User: The target is a tail terminator from Actinomycetes.

Target sequence: MNLAAVMDEVGSKLEKVPGLRVRAYNADSVAPPAAIVLLPEEITYDETYARGSDSMTLIVDVLVGKASDRASRTTLAEYADGSGVKSIKRTVDNSDSNRYRSCDTVTVRKCEFPVASMGGIEYLMASFHVDITGPGA

Starting nanobody, numbered sequentially: EVQLVESGGGLVQAGESLRLSCAASGSTAPIITMGWYRQPPGKQREGVAAIYSFGLIRYAESVKGRFAISKANAKNTVYLQMNSLRPEDTAVYYCKVYTEESAYWGQGTQVTVSS

Expert: All structures and binding outcomes here come from computation, not experiment.

User: Were the binder to carry I57S, how would it fare against the target?

Expert: Likely on par with the starting design. Binder position 57, in CDR2, forms a backbone-to-backbone hydrogen bond with target S117. Serine keeps it and adds hydrogen bonds through its hydroxyl, to no apparent benefit. The start remains the working design.

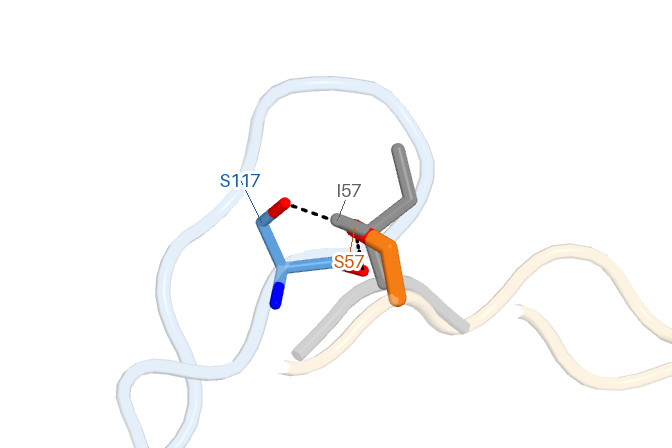
I57S beside target S117, with the old side chain gray, the new one orange and the target blue. Throughout, dashed lines are the polar contacts of just the one model drawn; the text counts only contacts that most of the models share.

User: Tell me if Y59T+Y98W compromises binding.

Expert: It is predicted to strengthen it, and this mutant becomes the working design. In CDR2, T59 keeps the backbone bond to target V115. In CDR3, the larger W98 rests against target L39, as tyrosine did. Binder F54 gains contact with target Y25, and binder R58 fits against target D61, while binder E100 loses its bond to target Y25. Neither mutation can be credited alone.

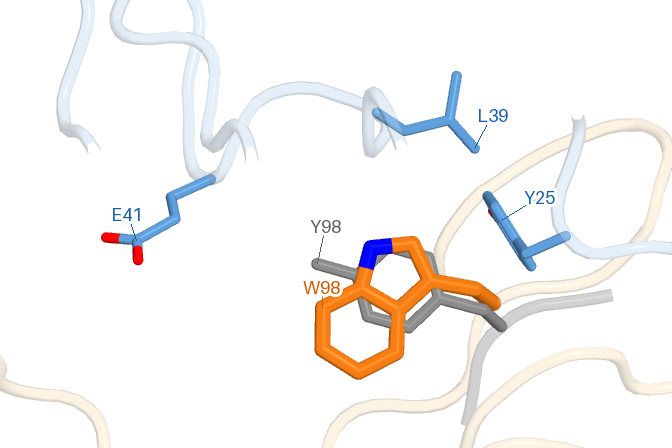
Y98W with target Y25, L39 and E41.

User: Is G55V predicted to improve on the working design?

Expert: No, it is a predicted step backward, with no reliable placement of the binder. G55 in CDR2 only grazes target S117 and M118. The loop may need glycine's flexibility or small size, which branched valine lacks.

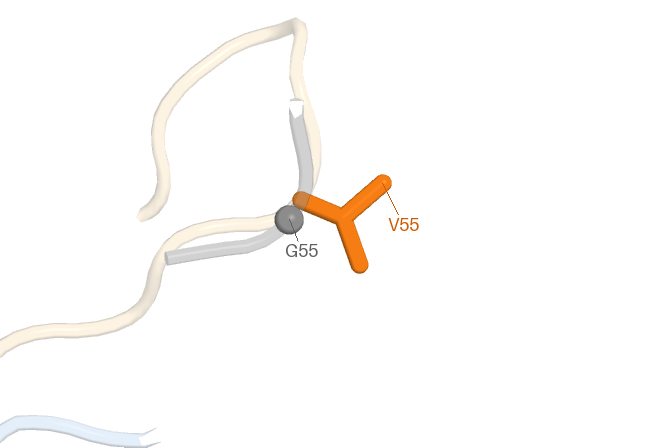
G55V, with no target residue near enough to draw.

User: How would the binder fare with I57E?

Expert: Likely better, and the mutation is carried forward. E57 makes the same backbone bond to target S117 as isoleucine, so the contacts do not explain the gain. The added negative charge may contribute, but no salt bridge appears.

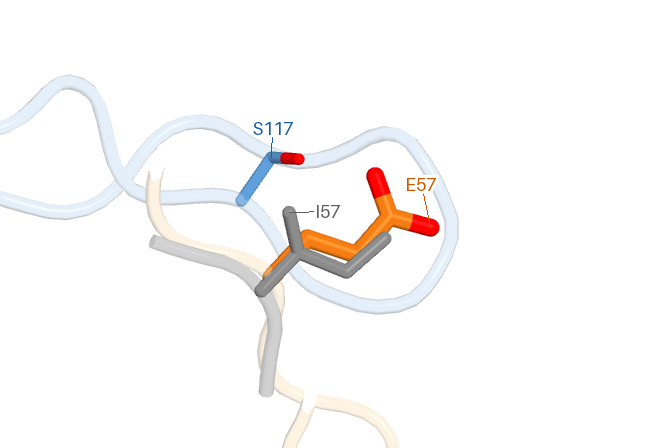
I57E beside target S117.

User: Does T33I+Y52N compromise binding?

Expert: Yes, predicted binding is weaker. Binder Y52 in CDR2 lies against target I36 and L38 and hydrogen-bonds to D61, whereas the shorter asparagine makes no lasting contact. In CDR1, isoleucine at 33 merely brushes target Y25 and L38. Binder F54, L56 and R58 also lose contacts. Removing the tyrosine is a plausible cause, though the pair does not isolate it.

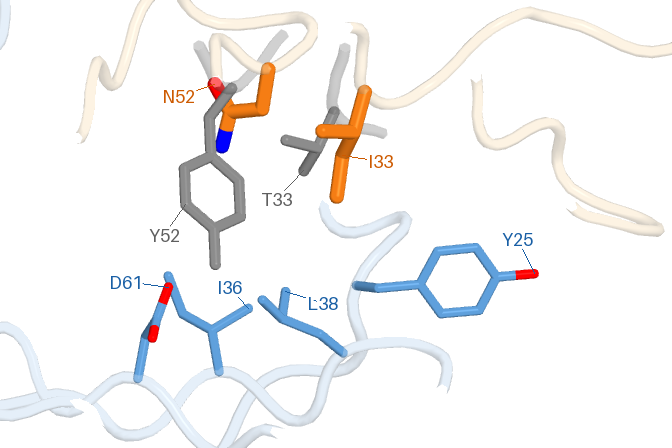
T33I+Y52N with target Y25, I36, L38 and D61.

User: Is R58H expected to be an improvement?

Expert: Yes, a predicted improvement, and it joins the working design. Histidine gives up arginine's salt bridge with target D61, keeps contact with P114 and M125, and adds A116. Binder T33 now meets target L38, and binder S53 hydrogen-bonds to the backbone of target A27, though binder L56 leaves target M125. A compact ring may suit this largely nonpolar patch better than a long charged chain.

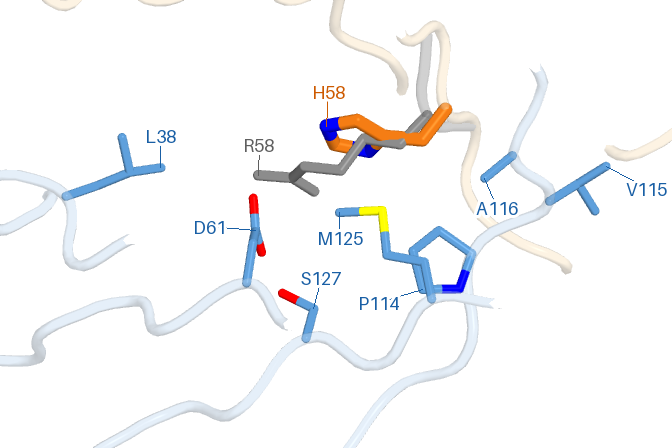
R58H with target residues including D61, P114, A116 and M125.

User: Were the binder to carry E57K+H58L, how would it do?

Expert: Likely worse than the working design. K57 keeps the backbone bond to target S117, and L58 touches target P114, A116 and M125 just as histidine does. Binder L56 regains target M125, while binder F54 loses target M118. These small shifts explain little, and the cost could lie in the charge reversal, the lost ring or both.

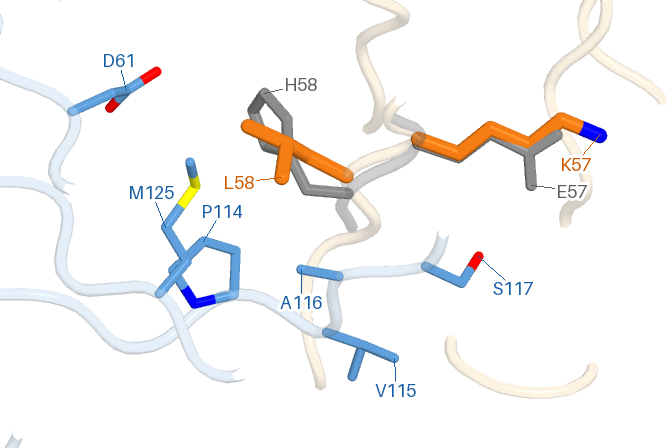
E57K+H58L with target residues including P114, A116, S117 and M125.

User: Tell me if L56S+S102M compromises binding.

Expert: Yes, severely in the prediction, which finds no dependable binding arrangement. Binder L56 in CDR2 nestles among target L63, S117, M118 and Y123, while binder S102 in CDR3 only skims target L39. A small polar serine probably cannot fill leucine's hydrophobic site, although the methionine may also contribute.

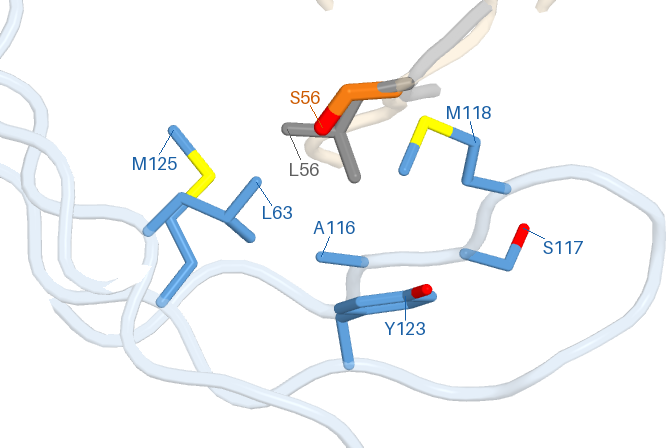
L56S laid onto the working design's pose, with target residues including L63, S117, M118 and Y123.

User: Is the S53F+W98F mutant predicted to be an improvement?

Expert: No, it is a large predicted step backward. F53 in CDR2 still touches target A27 but lacks serine's hydrogen bond to its backbone, and neighboring binder F54 loses its own backbone bond to A27. F98 retains contact with target L38 and L39 but drops tryptophan's hydrogen bond to the L39 backbone. Bulk at 53 may unseat the loop, though either mutation could be responsible.

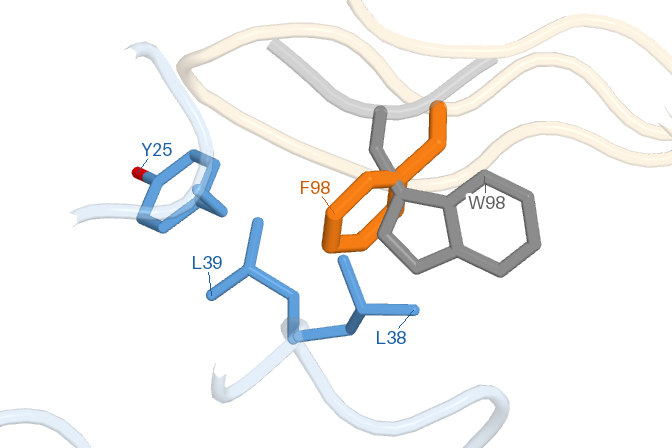
W98F with target Y25, L38 and L39.

User: How would the binder fare with F54V?

Expert: Likely far worse. Binder F54 in CDR2 spreads across target Y25, D28, S29, V30, I36 and M118, with its backbone bonded to A27. Valine reaches only A27, D28 and S29 and loses that bond. Farther away, binder Y37 lets go of target E41. The ring seems to bridge the target's loop and strands in a way valine cannot.

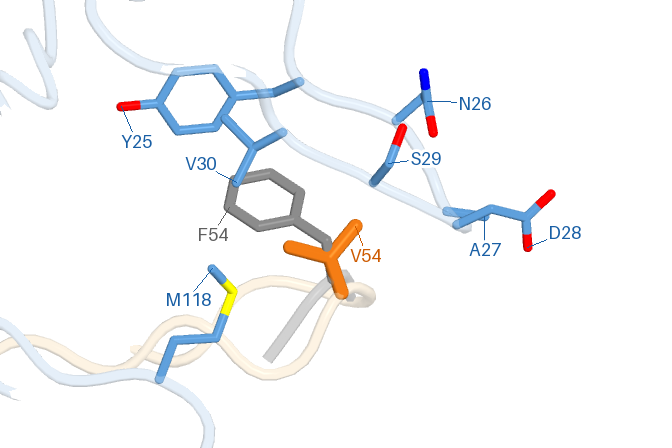
F54V with target Y25 through V30 and M118.

User: Does T33S compromise binding?

Expert: No, predicted binding is intact, and the working design stays as it is. Without threonine's methyl group, binder residue 33 loses contact with target L38. Binder W105 also loses its hydrogen bond to the backbone of target E41. Neither interaction appears essential.

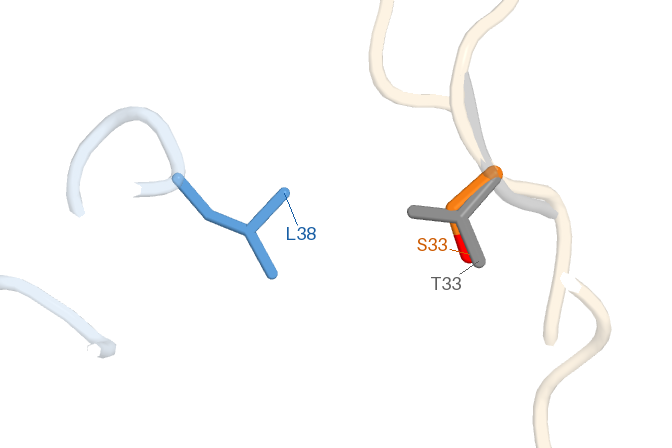
T33S beside target L38.

User: Is Y52K predicted to improve on the working design?

Expert: No, it is predicted to be much worse. Lysine still contacts target I36 and D61, and turns tyrosine's hydrogen bond with D61 into a salt bridge. However, binder T33 loses target L38, and binder Y37 and S53 lose their hydrogen bonds to target E41 and A27. The rigid ring may support the surrounding interface, and a charge is costly to bury even when paired.

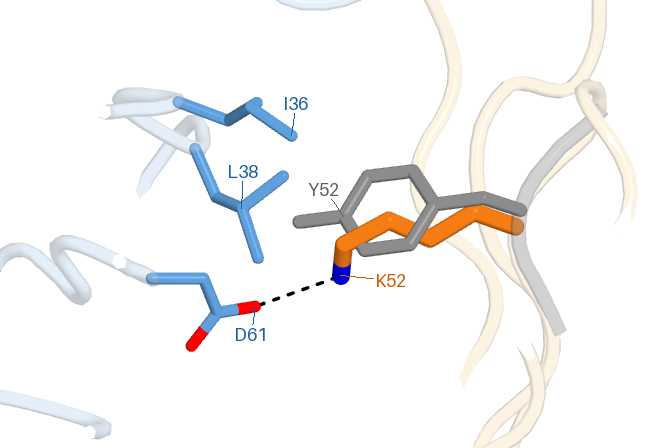
Y52K with target I36, L38 and D61.

User: Were the binder to carry T28S+H58I, how would it fare?

Expert: Likely far worse. Binder position 28 in CDR1 has no lasting target contact either way. I58 keeps target P114 and M125 but loses A116, and binder T33, S53 and F54 lose contact with target L38, A27 and Y25, respectively. Isoleucine's branched shape is the likelier cause, although an indirect effect of T28S remains possible.

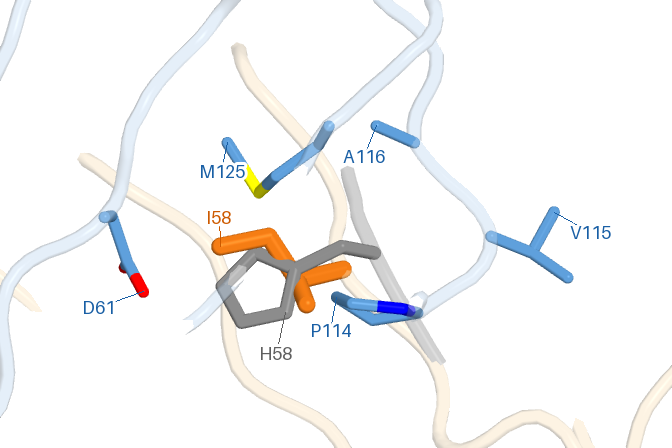
H58I with target D61, P114, V115, A116 and M125.

User: Tell me if L56I compromises binding.

Expert: Yes, predicted binding falls sharply. Isoleucine still meets target L63, M118 and Y123 but loses S117. Binder F54 also loses target M118 and its backbone bond to target A27. Since the two side chains match in size and are both hydrophobic, shape seems decisive: branching next to the backbone may disturb the loop.

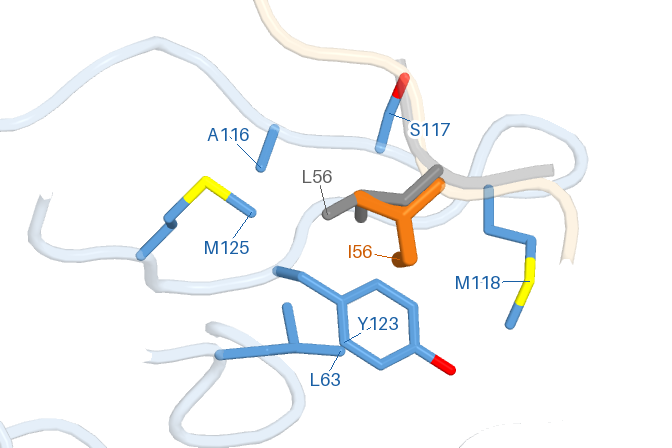
L56I with target residues including L63, S117, M118 and Y123.

User: Is S53E+L56V expected to be an improvement?

Expert: No, it is a large predicted step backward, and the binder cannot be placed with any certainty. Glutamate replaces the small hydroxyl that bonds to the backbone of target A27. Valine is shorter than the leucine that reaches target L63 and Y123, and it branches like isoleucine. Either change could be enough.

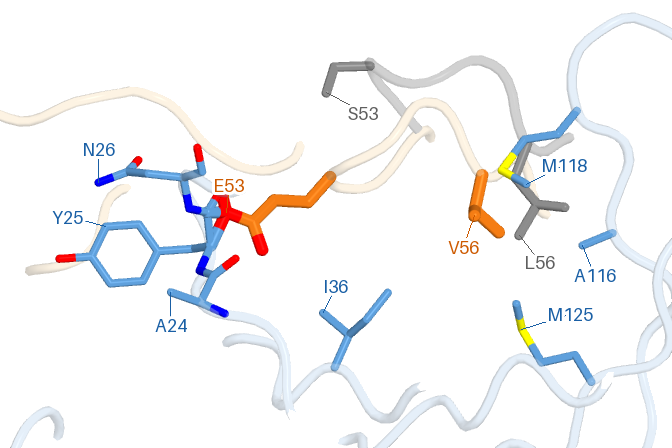
S53E+L56V with target residues including Y25, N26, I36, M118 and M125.

User: How would the binder do with T59Y?

Expert: Likely on par with the working design, which keeps T59. The restored tyrosine makes the same backbone bond to target V115, so the side chain seems to matter little. This hints that Y98W drove the earlier paired gain, though the binder has changed since then.

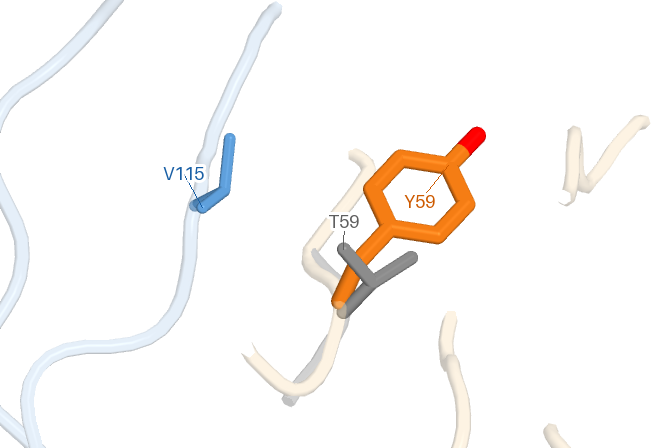
T59Y beside target V115.

User: Does F54T compromise binding?

Expert: Yes, it is predicted to be far weaker, with no trustworthy bound position. Threonine is small and polar, and presumably cannot cover target Y25, V30, I36 and M118 as phenylalanine does. As with valine, the result points to a need for a large side chain here.

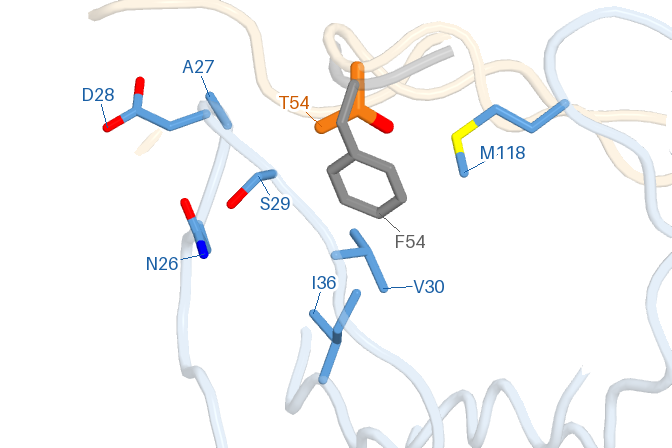
F54T with target N26 through V30, I36 and M118.

User: Is W98D predicted to be an improvement?

Expert: No, it is predicted to be roughly equal, so W98 stays. Aspartate only grazes target L38, giving up tryptophan's close fit with L38 and L39 and its hydrogen bond to the L39 backbone. Binder T33, F54 and W105 lose interactions too, and the contacts do not explain why this costs so little. The result tempers any credit given to Y98W and suggests that S53F caused the drop in S53F+W98F.

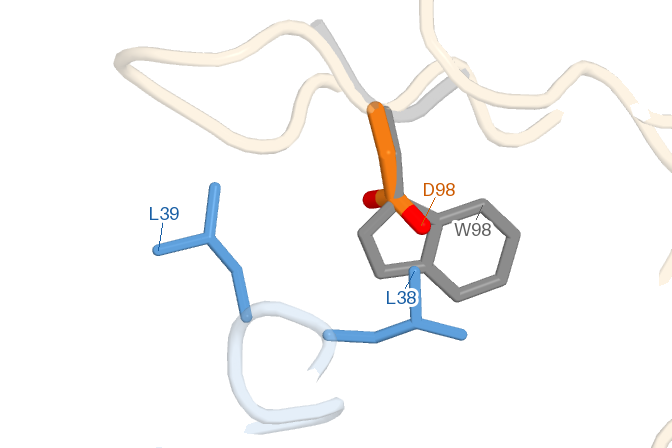
W98D with target L38 and L39.

User: Which design is best overall, and what does this target want from a binder?

Expert: The best carries I57E+R58H+Y59T+Y98W. It is predicted to bind far better than the start, with a confidently modelled interface.

Final sequence: EVQLVESGGGLVQAGESLRLSCAASGSTAPIITMGWYRQPPGKQREGVAAIYSFGLEHTAESVKGRFAISKANAKNTVYLQMNSLRPEDTAVYYCKVWTEESAYWGQGTQVTVSS

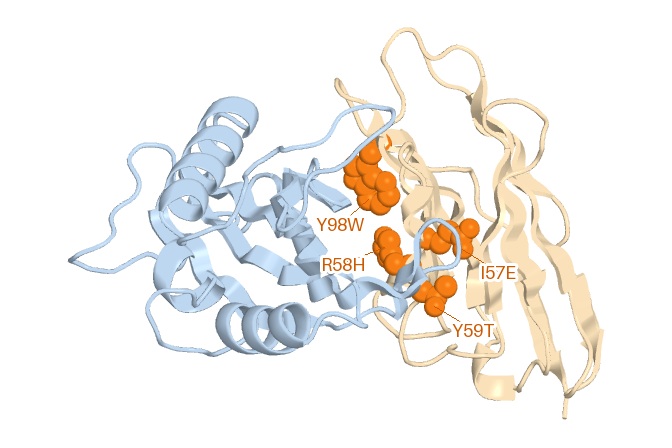
The final complex, with the target pale blue, the binder pale orange and side chains that differ from the start as orange spheres.

The predictions favor an interface carried by a closely fitted CDR2. They favor tyrosine at binder position 52, against target I36 and D61, and phenylalanine at 54, spanning target Y25, V30, I36 and M118. At 56 they favor leucine specifically, against target L63, M118 and Y123. Glycine is preferred at 55, and probably a small hydrogen-bond donor at 53, facing target A27.

Binder positions 57 and 59 hold target S117 and V115 through the backbone, with glutamate favored at 57 and either threonine or tyrosine at 59. Between them, histidine is the preferred fit at 58 for target P114, A116 and M125. Binder Y37, K96 and W105 hydrogen-bond to target E41 but are untested, while positions 33 and 98 tolerate some change.

The predictions argue against shrinking the rings at 52 and 54, and against side chains that branch next to the backbone at 54, 55, 56 and probably 58. They also argue against trading fit for a salt bridge with target D61: the modelled binder improves on losing that bridge at 58 and worsens on gaining one at 52.